Mutating a minibinder against a single-stranded DNA-binding protein

Our target is a single-stranded DNA-binding protein from Hyphomicrobiales: MNYDHDYIPEIFTGIYLNDQLTASGTKEILLQIGSLALQTFNDAKSPQWVASFGAGIPKLRIKPAIGGPLRQAFGPDSKNWIGKRIALSVEPIEWEDQTTHEMKSGFAIKARPVADDEEASVQSLPNVTLDDDIPF

Our starting binder: DDYDDDDDDAREENEREENEFLDDEDMNWWFREEMQRMYKEKRGDGDDRDVRKFMRKFARAISKAMKNGDDGELDWDDVYDIFERVFDDSNG

Predicted starting complex, target first:
Amino acid sequence: MNYDHDYIPEIFTGIYLNDQLTASGTKEILLQIGSLALQTFNDAKSPQWVASFGAGIPKLRIKPAIGGPLRQAFGPDSKNWIGKRIALSVEPIEWEDQTTHEMKSGFAIKARPVADDEEASVQSLPNVTLDDDIPF
Amino acid sequence: DDYDDDDDDAREENEREENEFLDDEDMNWWFREEMQRMYKEKRGDGDDRDVRKFMRKFARAISKAMKNGDDGELDWDDVYDIFERVFDDSNG
Repeated sequence: MNYDHDYIPEIFTGIYLNDQLTASGTKEILLQIGSLALQTFNDAKSPQWVASFGAGIPKLRIKPAIGGPLRQAFGPDSKNWIGKRIALSVEPIEWEDQTTHEMKSGFAIKARPVADDEEASVQSLPNVTLDDDIPF
Repeated sequence: DDYDDDDDDAREENEREENEFLDDEDMNWWFREEMQRMYKEKRGDGDDRDVRKFMRKFARAISKAMKNGDDGELDWDDVYDIFERVFDDSNG
């Protein structure tokens, strides 16, 4: 798209995730949590947990709306979340900017914890299977 | 002469950063509760004052590690290493 660089963001955005779901024709992507690390962000005064999934896949900032459900499903010890699977999706959102009175739109990222007995019902995104014997 | 050698401006600055870290409810509430629970389980009898004192020291240690850190990241193992160090320092 832009000149000479591949565009995969470091951290998932709603726009990027929506583009991936649209391209694959799916409503969710299945990702396995490979690691957790604390990282700083300019819009936060505190470090945030960030989940990593693998090479070529953006990381996921574990905001409270994501962390709460994961804690409830996988337990309160976050070391046990490593190796668990989550299904990412987007929710379209619209709001009026109170300063400019312009309607704004975007996508909120949602993460659904995947139980072990639900794994067959979750679709995989093609890009998340790049580790999976791509001969190229 | 005074025996007091604890007036340390660096300590005050770190305590302010600890309070900001602990006050960021939206960003880390589940992690904060996890660390508090780990402390109570490992100690066996901590009351709320002991928990708050530990959490202040832990948040301070995290903030220092993030500032001095390798890439501005702390992986899960680094975080638990810091927890263990602060716990041992507090309980012998």

Every structure and binding outcome here is a computational prediction, not a measurement.

Mutant 1. We change the binder's aspartate 24 and methionine 27 to isoleucine, and glutamate 34 to proline. The predicted outcome is a large loss of binding, with no reliable pose. The first two are loop residues with little or no target contact, but Glu34, in helix 2, hydrogen-bonds to the target's Ser78. Proline cannot do that and distorts helices, making it the likeliest cause.

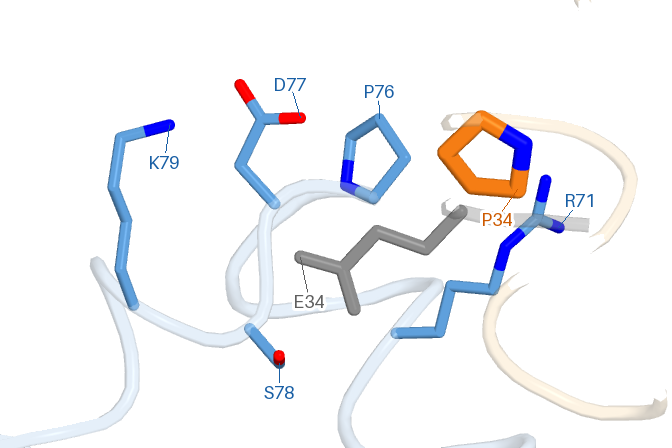
Glutamate 34 to proline, overlaid on the earlier pose near the target's Asp77 and Ser78, with the old side chain gray, the new orange and target residues blue. In every panel, a dashed line is a polar contact in that particular model; the description keeps to bonds found in a majority of the models.

Mutant 2. Swapping phenylalanine 21 to methionine, methionine 27 to arginine and glutamate 73 to leucine leaves predicted binding about the same. Arg27 rests against the target's Pro64 but approaches its like-charged Arg61. Leu73 keeps contact with the target's Gln39 while giving up a salt bridge to its Lys59. The pose shifts, and the binder's Glu18 pairs with the target's Lys63, so gains and losses may cancel. We keep the starting design.

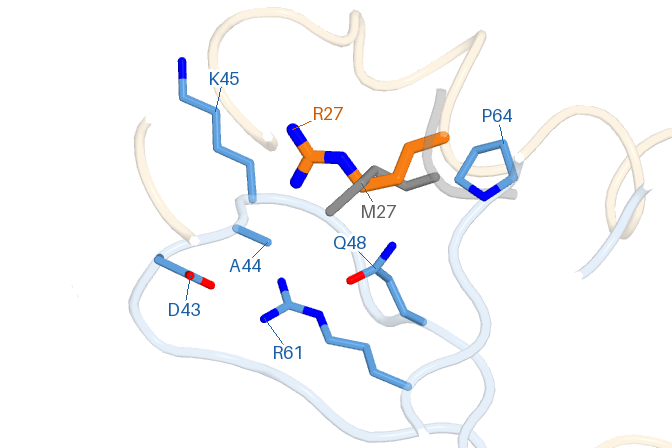
Methionine 27 to arginine, beside the target's Arg61 and Pro64.

Mutant 3. With glutamate 33 to phenylalanine and tryptophan 76 to leucine, the binder is expected to bind less tightly. Its placement becomes uncertain. In the running best, Glu33 forms a salt bridge with the target's Arg71, and Trp76, in helix 4, lies against the target's Leu36, Trp49, Ser78 and Lys79. Leucine is probably too small to cover that surface.

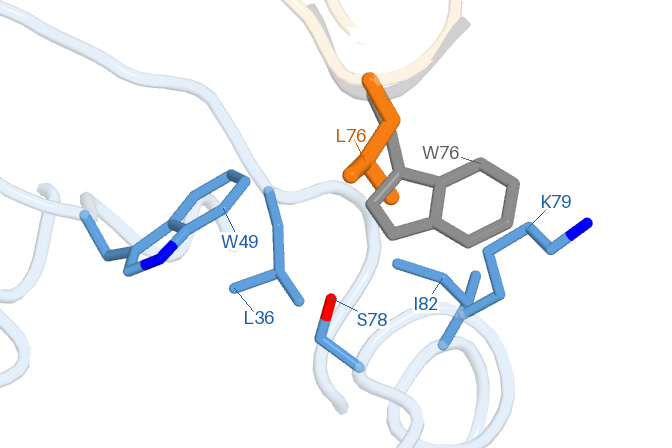
Tryptophan 76 to leucine, with the target's Leu36, Trp49, Ser78 and Lys79.

Mutant 4. After phenylalanine 31 to lysine, arginine 37 to isoleucine and methionine 66 to glutamine, predicted binding is far worse than that of the running best. No convincing complex emerges. Phe31 normally contacts the target's Trp49, Arg37 pairs with its Asp77, and Met66 covers its Leu38 and Pro47. We have made two hydrophobic contacts polar and removed a salt bridge, and any of these could matter.

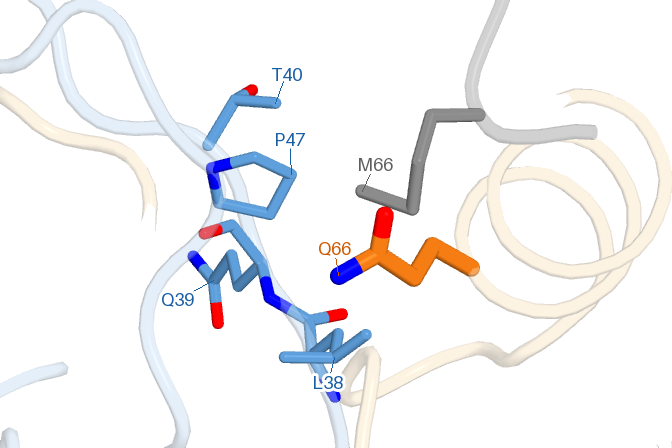
Methionine 66 to glutamine, superimposed on the earlier pose by the target's Leu38, Gln39, Thr40 and Pro47.

Mutant 5. The variant with phenylalanine 31 to leucine, glutamate 34 to phenylalanine and isoleucine 62 to threonine is predicted to be a much weaker binder. We cannot place it reliably. Leucine offers the target's Trp49 less surface, phenylalanine cannot hydrogen-bond to its Ser78, and threonine brings a hydroxyl to where the binder's helix 3 meets the target's hydrophobic Leu38.

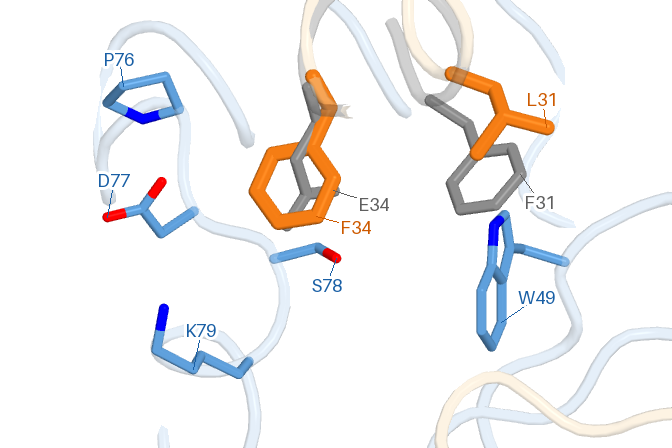
Glutamate 34 to phenylalanine and phenylalanine 31 to leucine, overlaid on the earlier pose near the target's Trp49 and Ser78.

Mutant 6. With tryptophan 30 to phenylalanine, isoleucine 62 to tyrosine and tryptophan 76 to tyrosine, the model suggests far less avid binding. It settles on no clear pose. Trp30, a loop residue, sits against the target's Trp49, Ile62, Gly67 and Trp81. Both tryptophans stay aromatic but shrink, while tyrosine at 62 may crowd the target's Leu38. Aromatic character alone seems insufficient to preserve the fit.

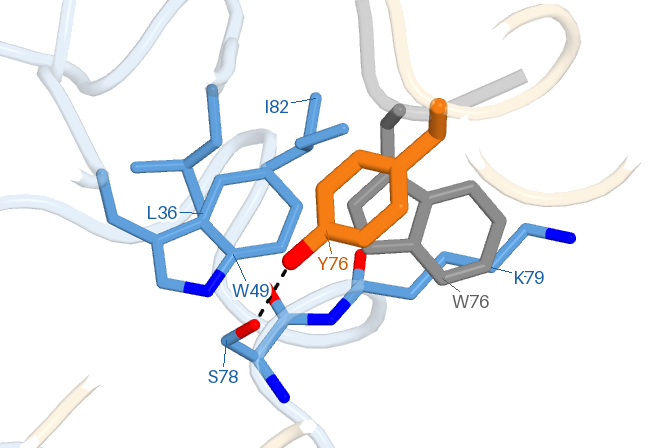
Tryptophan 76 to tyrosine, among the target's Leu36, Trp49 and Lys79.

Mutant 7. For glutamate 20 to tryptophan, aspartate 26 to histidine and glutamate 33 to phenylalanine, the computed outcome is a large loss. The binding mode is unresolved. Loop positions 20 and 26 had no stable target contact, so the only direct interaction removed is the salt bridge to the target's Arg71. The contacts alone hardly explain so large a drop.

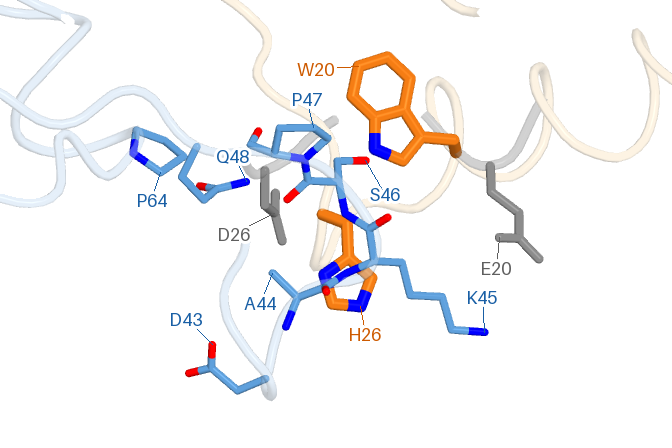
Aspartate 26 to histidine and glutamate 20 to tryptophan, laid onto the earlier pose with the target's Asp43 through Gln48 and Pro64.

Mutant 8. Swapping glutamate 33 to threonine, glutamate 73 to glutamine and leucine 74 to isoleucine leaves a far weaker predicted binder, without a dependable pose. The salt bridges to the target's Arg71 and Lys59 both go, although mutant 2 tolerated losing the latter. Leu74, in the binder's strand, bonds backbone to backbone with the target's Leu38. Isoleucine can still make that bond, but might pack differently.

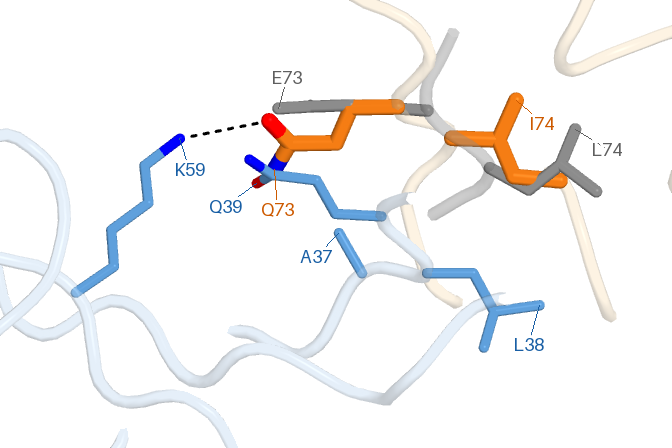
Glutamate 73 to glutamine and leucine 74 to isoleucine, alongside the target's Leu38, Gln39 and Lys59.

Mutant 9. With asparagine 28 to glutamine, arginine 37 to aspartate and isoleucine 62 to methionine, we expect much looser binding. The model cannot dock it with confidence. Asn28 only grazes the target, and methionine keeps position 62 hydrophobic. The charge reversal is the natural suspect, since aspartate should repel the target's Asp77, which arginine attracted.

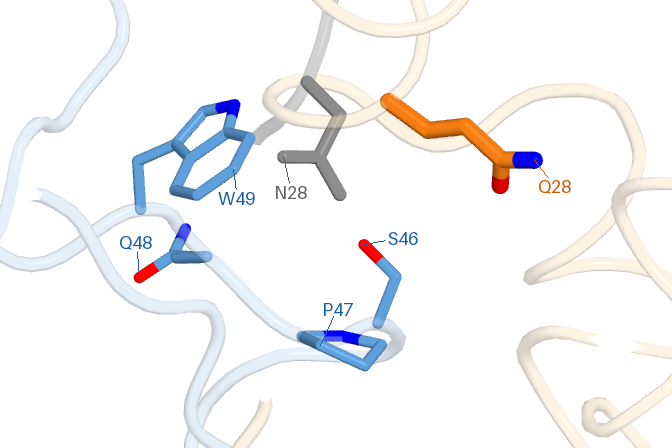
Asparagine 28 to glutamine, near the target's Pro47, Gln48 and Trp49.

Mutant 10. Predicted binding after aspartate 24 to histidine and arginine 37 to isoleucine is far below that of the running best. Again the pose is uncertain. Asp24 has no lasting target contact, which points to Arg37. Isoleucine can replace neither its salt bridge to the target's Asp77 nor its hydrogen bond to the backbone of the target's Pro76.

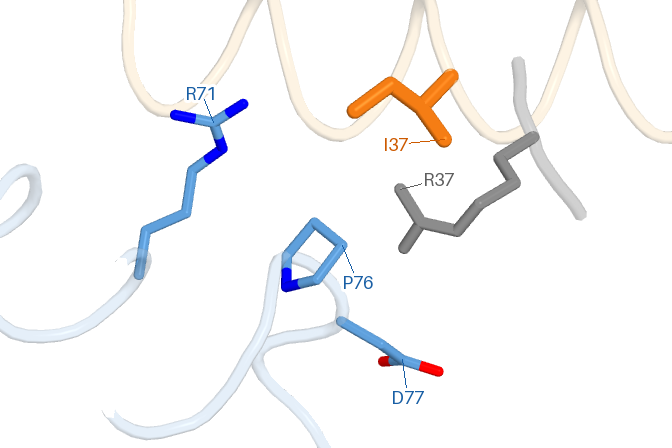
Arginine 37 to isoleucine, facing the target's Pro76 and Asp77.

Mutant 11. The variant with tryptophan 30 to aspartate, phenylalanine 31 to tryptophan and leucine 74 to aspartate is a much weaker binder in the prediction. It has no trustworthy placement. We have removed one large ring near the target's Trp49 and enlarged its neighbor. Aspartate is also a poor strand former, so it may disrupt the pairing between position 74 and the target's Leu38.

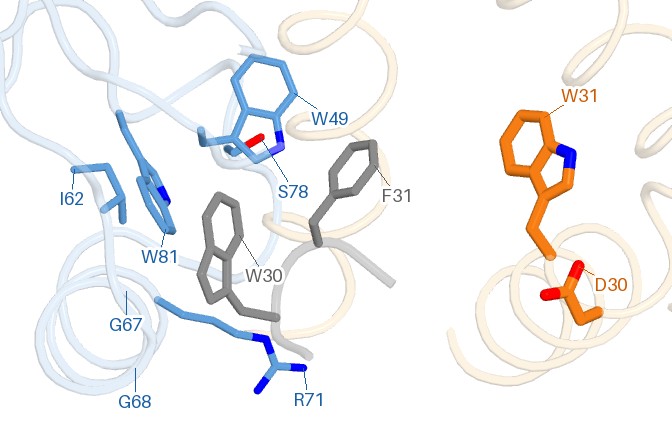
Tryptophan 30 to aspartate and phenylalanine 31 to tryptophan, superimposed on the earlier pose by the target's Trp49, Ile62 and Trp81.

Mutant 12. With asparagine 28 to aspartate, tryptophan 30 to asparagine and glycine 72 to asparagine, the model suggests more avid binding. Yet Asp28 has no stable contact, Asn72 skims the target as glycine did, and Asn30 gives up the tryptophan's packing and merely brushes the target's Pro64. The benefit may come from a shifted pose, in which the binder's Glu34 gains a hydrogen bond to the target's Trp49. This becomes the running best.

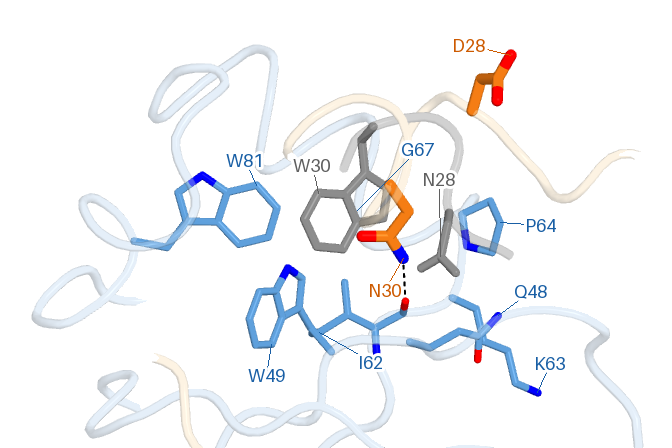
Tryptophan 30 to asparagine and asparagine 28 to aspartate, with the target's Trp49, Ile62, Pro64 and Trp81.

Mutant 13. For asparagine 30 to aspartate, glutamate 33 to phenylalanine and alanine 59 to methionine, the predicted outcome is an improvement. Asp30 stays peripheral, and Phe33 loses the salt bridge to the target's Arg71. But Met59, in helix 3, reaches the target's Pro47, which alanine did not, and the binder's Met66 regains contact there as the pose shifts. That hydrophobic packing may outweigh the lost charge pair. Asp30 and Phe33 both appeared in unsuccessful mutants, so context evidently matters. We carry all three forward.

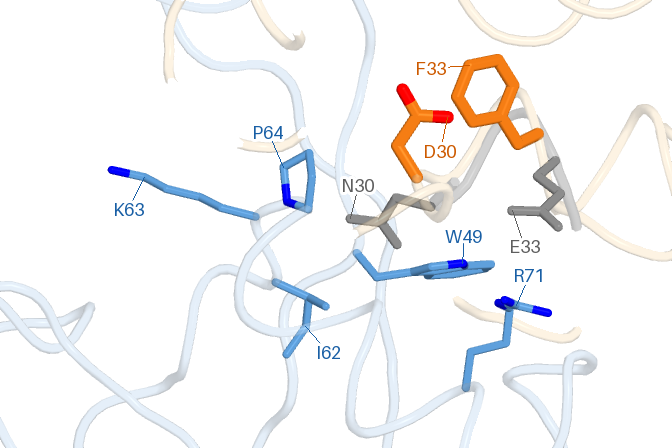
Asparagine 30 to aspartate and glutamate 33 to phenylalanine, near the target's Pro64 and Arg71.

Mutant 14. Swapping phenylalanine 31 to tryptophan, methionine 66 to leucine and leucine 74 to isoleucine weakens predicted binding. Trp31 adds packing and a hydrogen bond to the target's Pro47, and Ile74 keeps the backbone pairing. However, Leu66 loses the target's Leu38, Gln39 and Thr40, and the binder's Met59 comes off Pro47. The lost methionine contacts probably cost more than the tryptophan gains, and we stay with mutant 13.

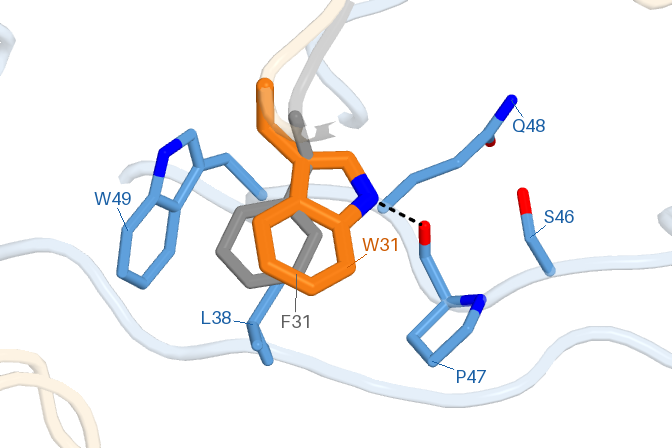
Phenylalanine 31 to tryptophan, against the target's Leu38, Pro47 and Trp49.

Mutant 15. With aspartate 1 to serine and aspartate 75 to glutamate, the binder is expected to bind more tightly. Ser1 makes no stable contact, and Glu75, in the strand, only brushes the target's Ser35, Leu36 and Ala37. The gain seems indirect: the pose shifts, the binder's Glu18 engages the target's Lys63, and the binder's Trp76 recovers packing on the target's Leu36. This is our new running best.

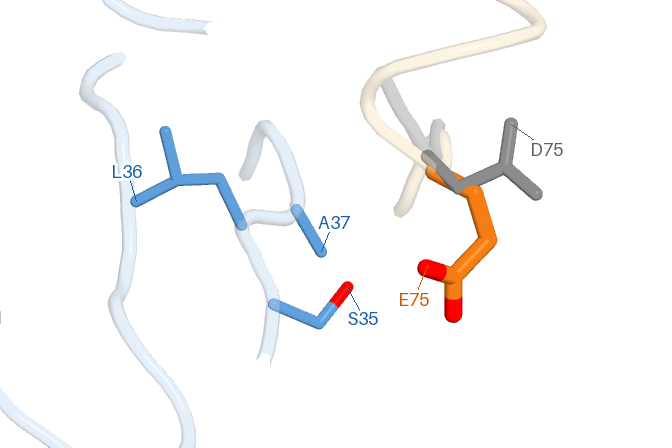
Aspartate 75 to glutamate, beside the target's Ser35, Leu36 and Ala37.

Mutant 16. After glutamate 34 to phenylalanine, isoleucine 62 to leucine and tyrosine 80 to glutamate, computed binding is far worse than that of the running best. No clear pose survives. Glu34 and Tyr80 both hydrogen-bond to the target's Ser78, and Tyr80, in helix 4, also leans on the target's Trp49 and Lys79. Dismantling that network probably matters more than reshaping the contact with the target's Leu38.

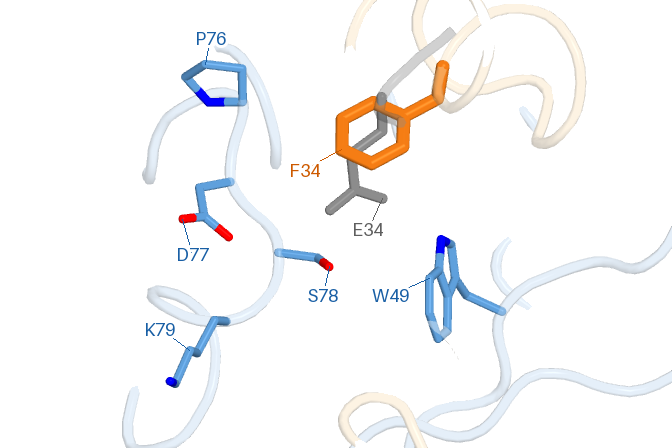
Glutamate 34 to phenylalanine, with the target's Trp49, Asp77 and Ser78.

Mutant 17. The variant with aspartate 26 to glycine and glutamate 34 to phenylalanine is predicted to be a far weaker binder. Its position on the target is unresolved. Asp26 has no stable contact, although glycine could loosen its loop. More likely, the bulky ring at 34 fails to replace the hydrogen bonds to the target's Trp49 and Ser78.

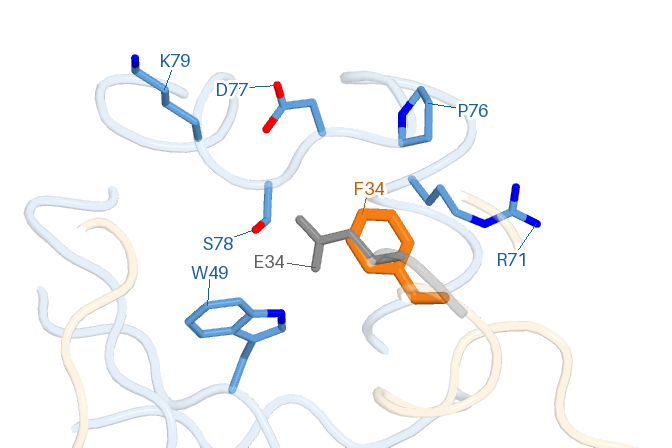
Glutamate 34 to phenylalanine, shown with the target's Trp49, Arg71 and Ser78.

The overall best is mutant 15, which combines its mutations with those of mutants 12 and 13. It has a confidently modelled interface and far better predicted binding than the start.

Its sequence is: SDYDDDDDDAREENEREENEFLDDEDMDWDFRFEMQRMYKEKRGDGDDRDVRKFMRKFMRAISKAMKNGDDNELEWDDVYDIFERVFDDSNG

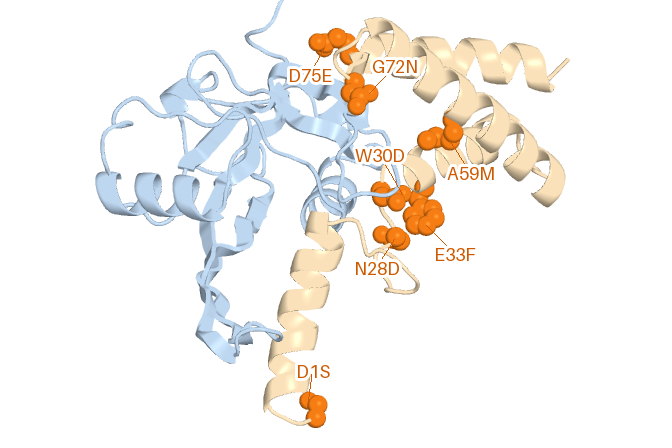
The final complex, with the target pale blue, the binder pale orange and side chains that differ from the start as orange spheres.

So what does this target want? The predictions favor hydrophobic cover for its Leu38 and Trp49, supplied by the binder's Phe31, Ile62, Met66, Trp76, Val79 and Tyr80, with Met59 reaching the target's Pro47. The binder's Trp29 now occupies the patch around the target's Ile62 and Trp81 that Trp30 once covered, and position 30 can be small and polar. Backbone hydrogen bonds join the binder's Leu74 and Trp76 to the target's Leu38 and Leu36.

For polar contacts, the predictions favor glutamate at binder position 34 and tyrosine at 80 for the target's Ser78, arginine at 37 for its Asp77, and glutamate at 18 for its Lys63. The starting salt bridges from binder positions 33 and 73 appear dispensable.

They argue against replacing the binder's Glu34 or Arg37, shrinking Trp76, shortening Met66, or putting polar side chains into the hydrophobic contact patch. Because every mutant changes several residues, each of these preferences remains an inference.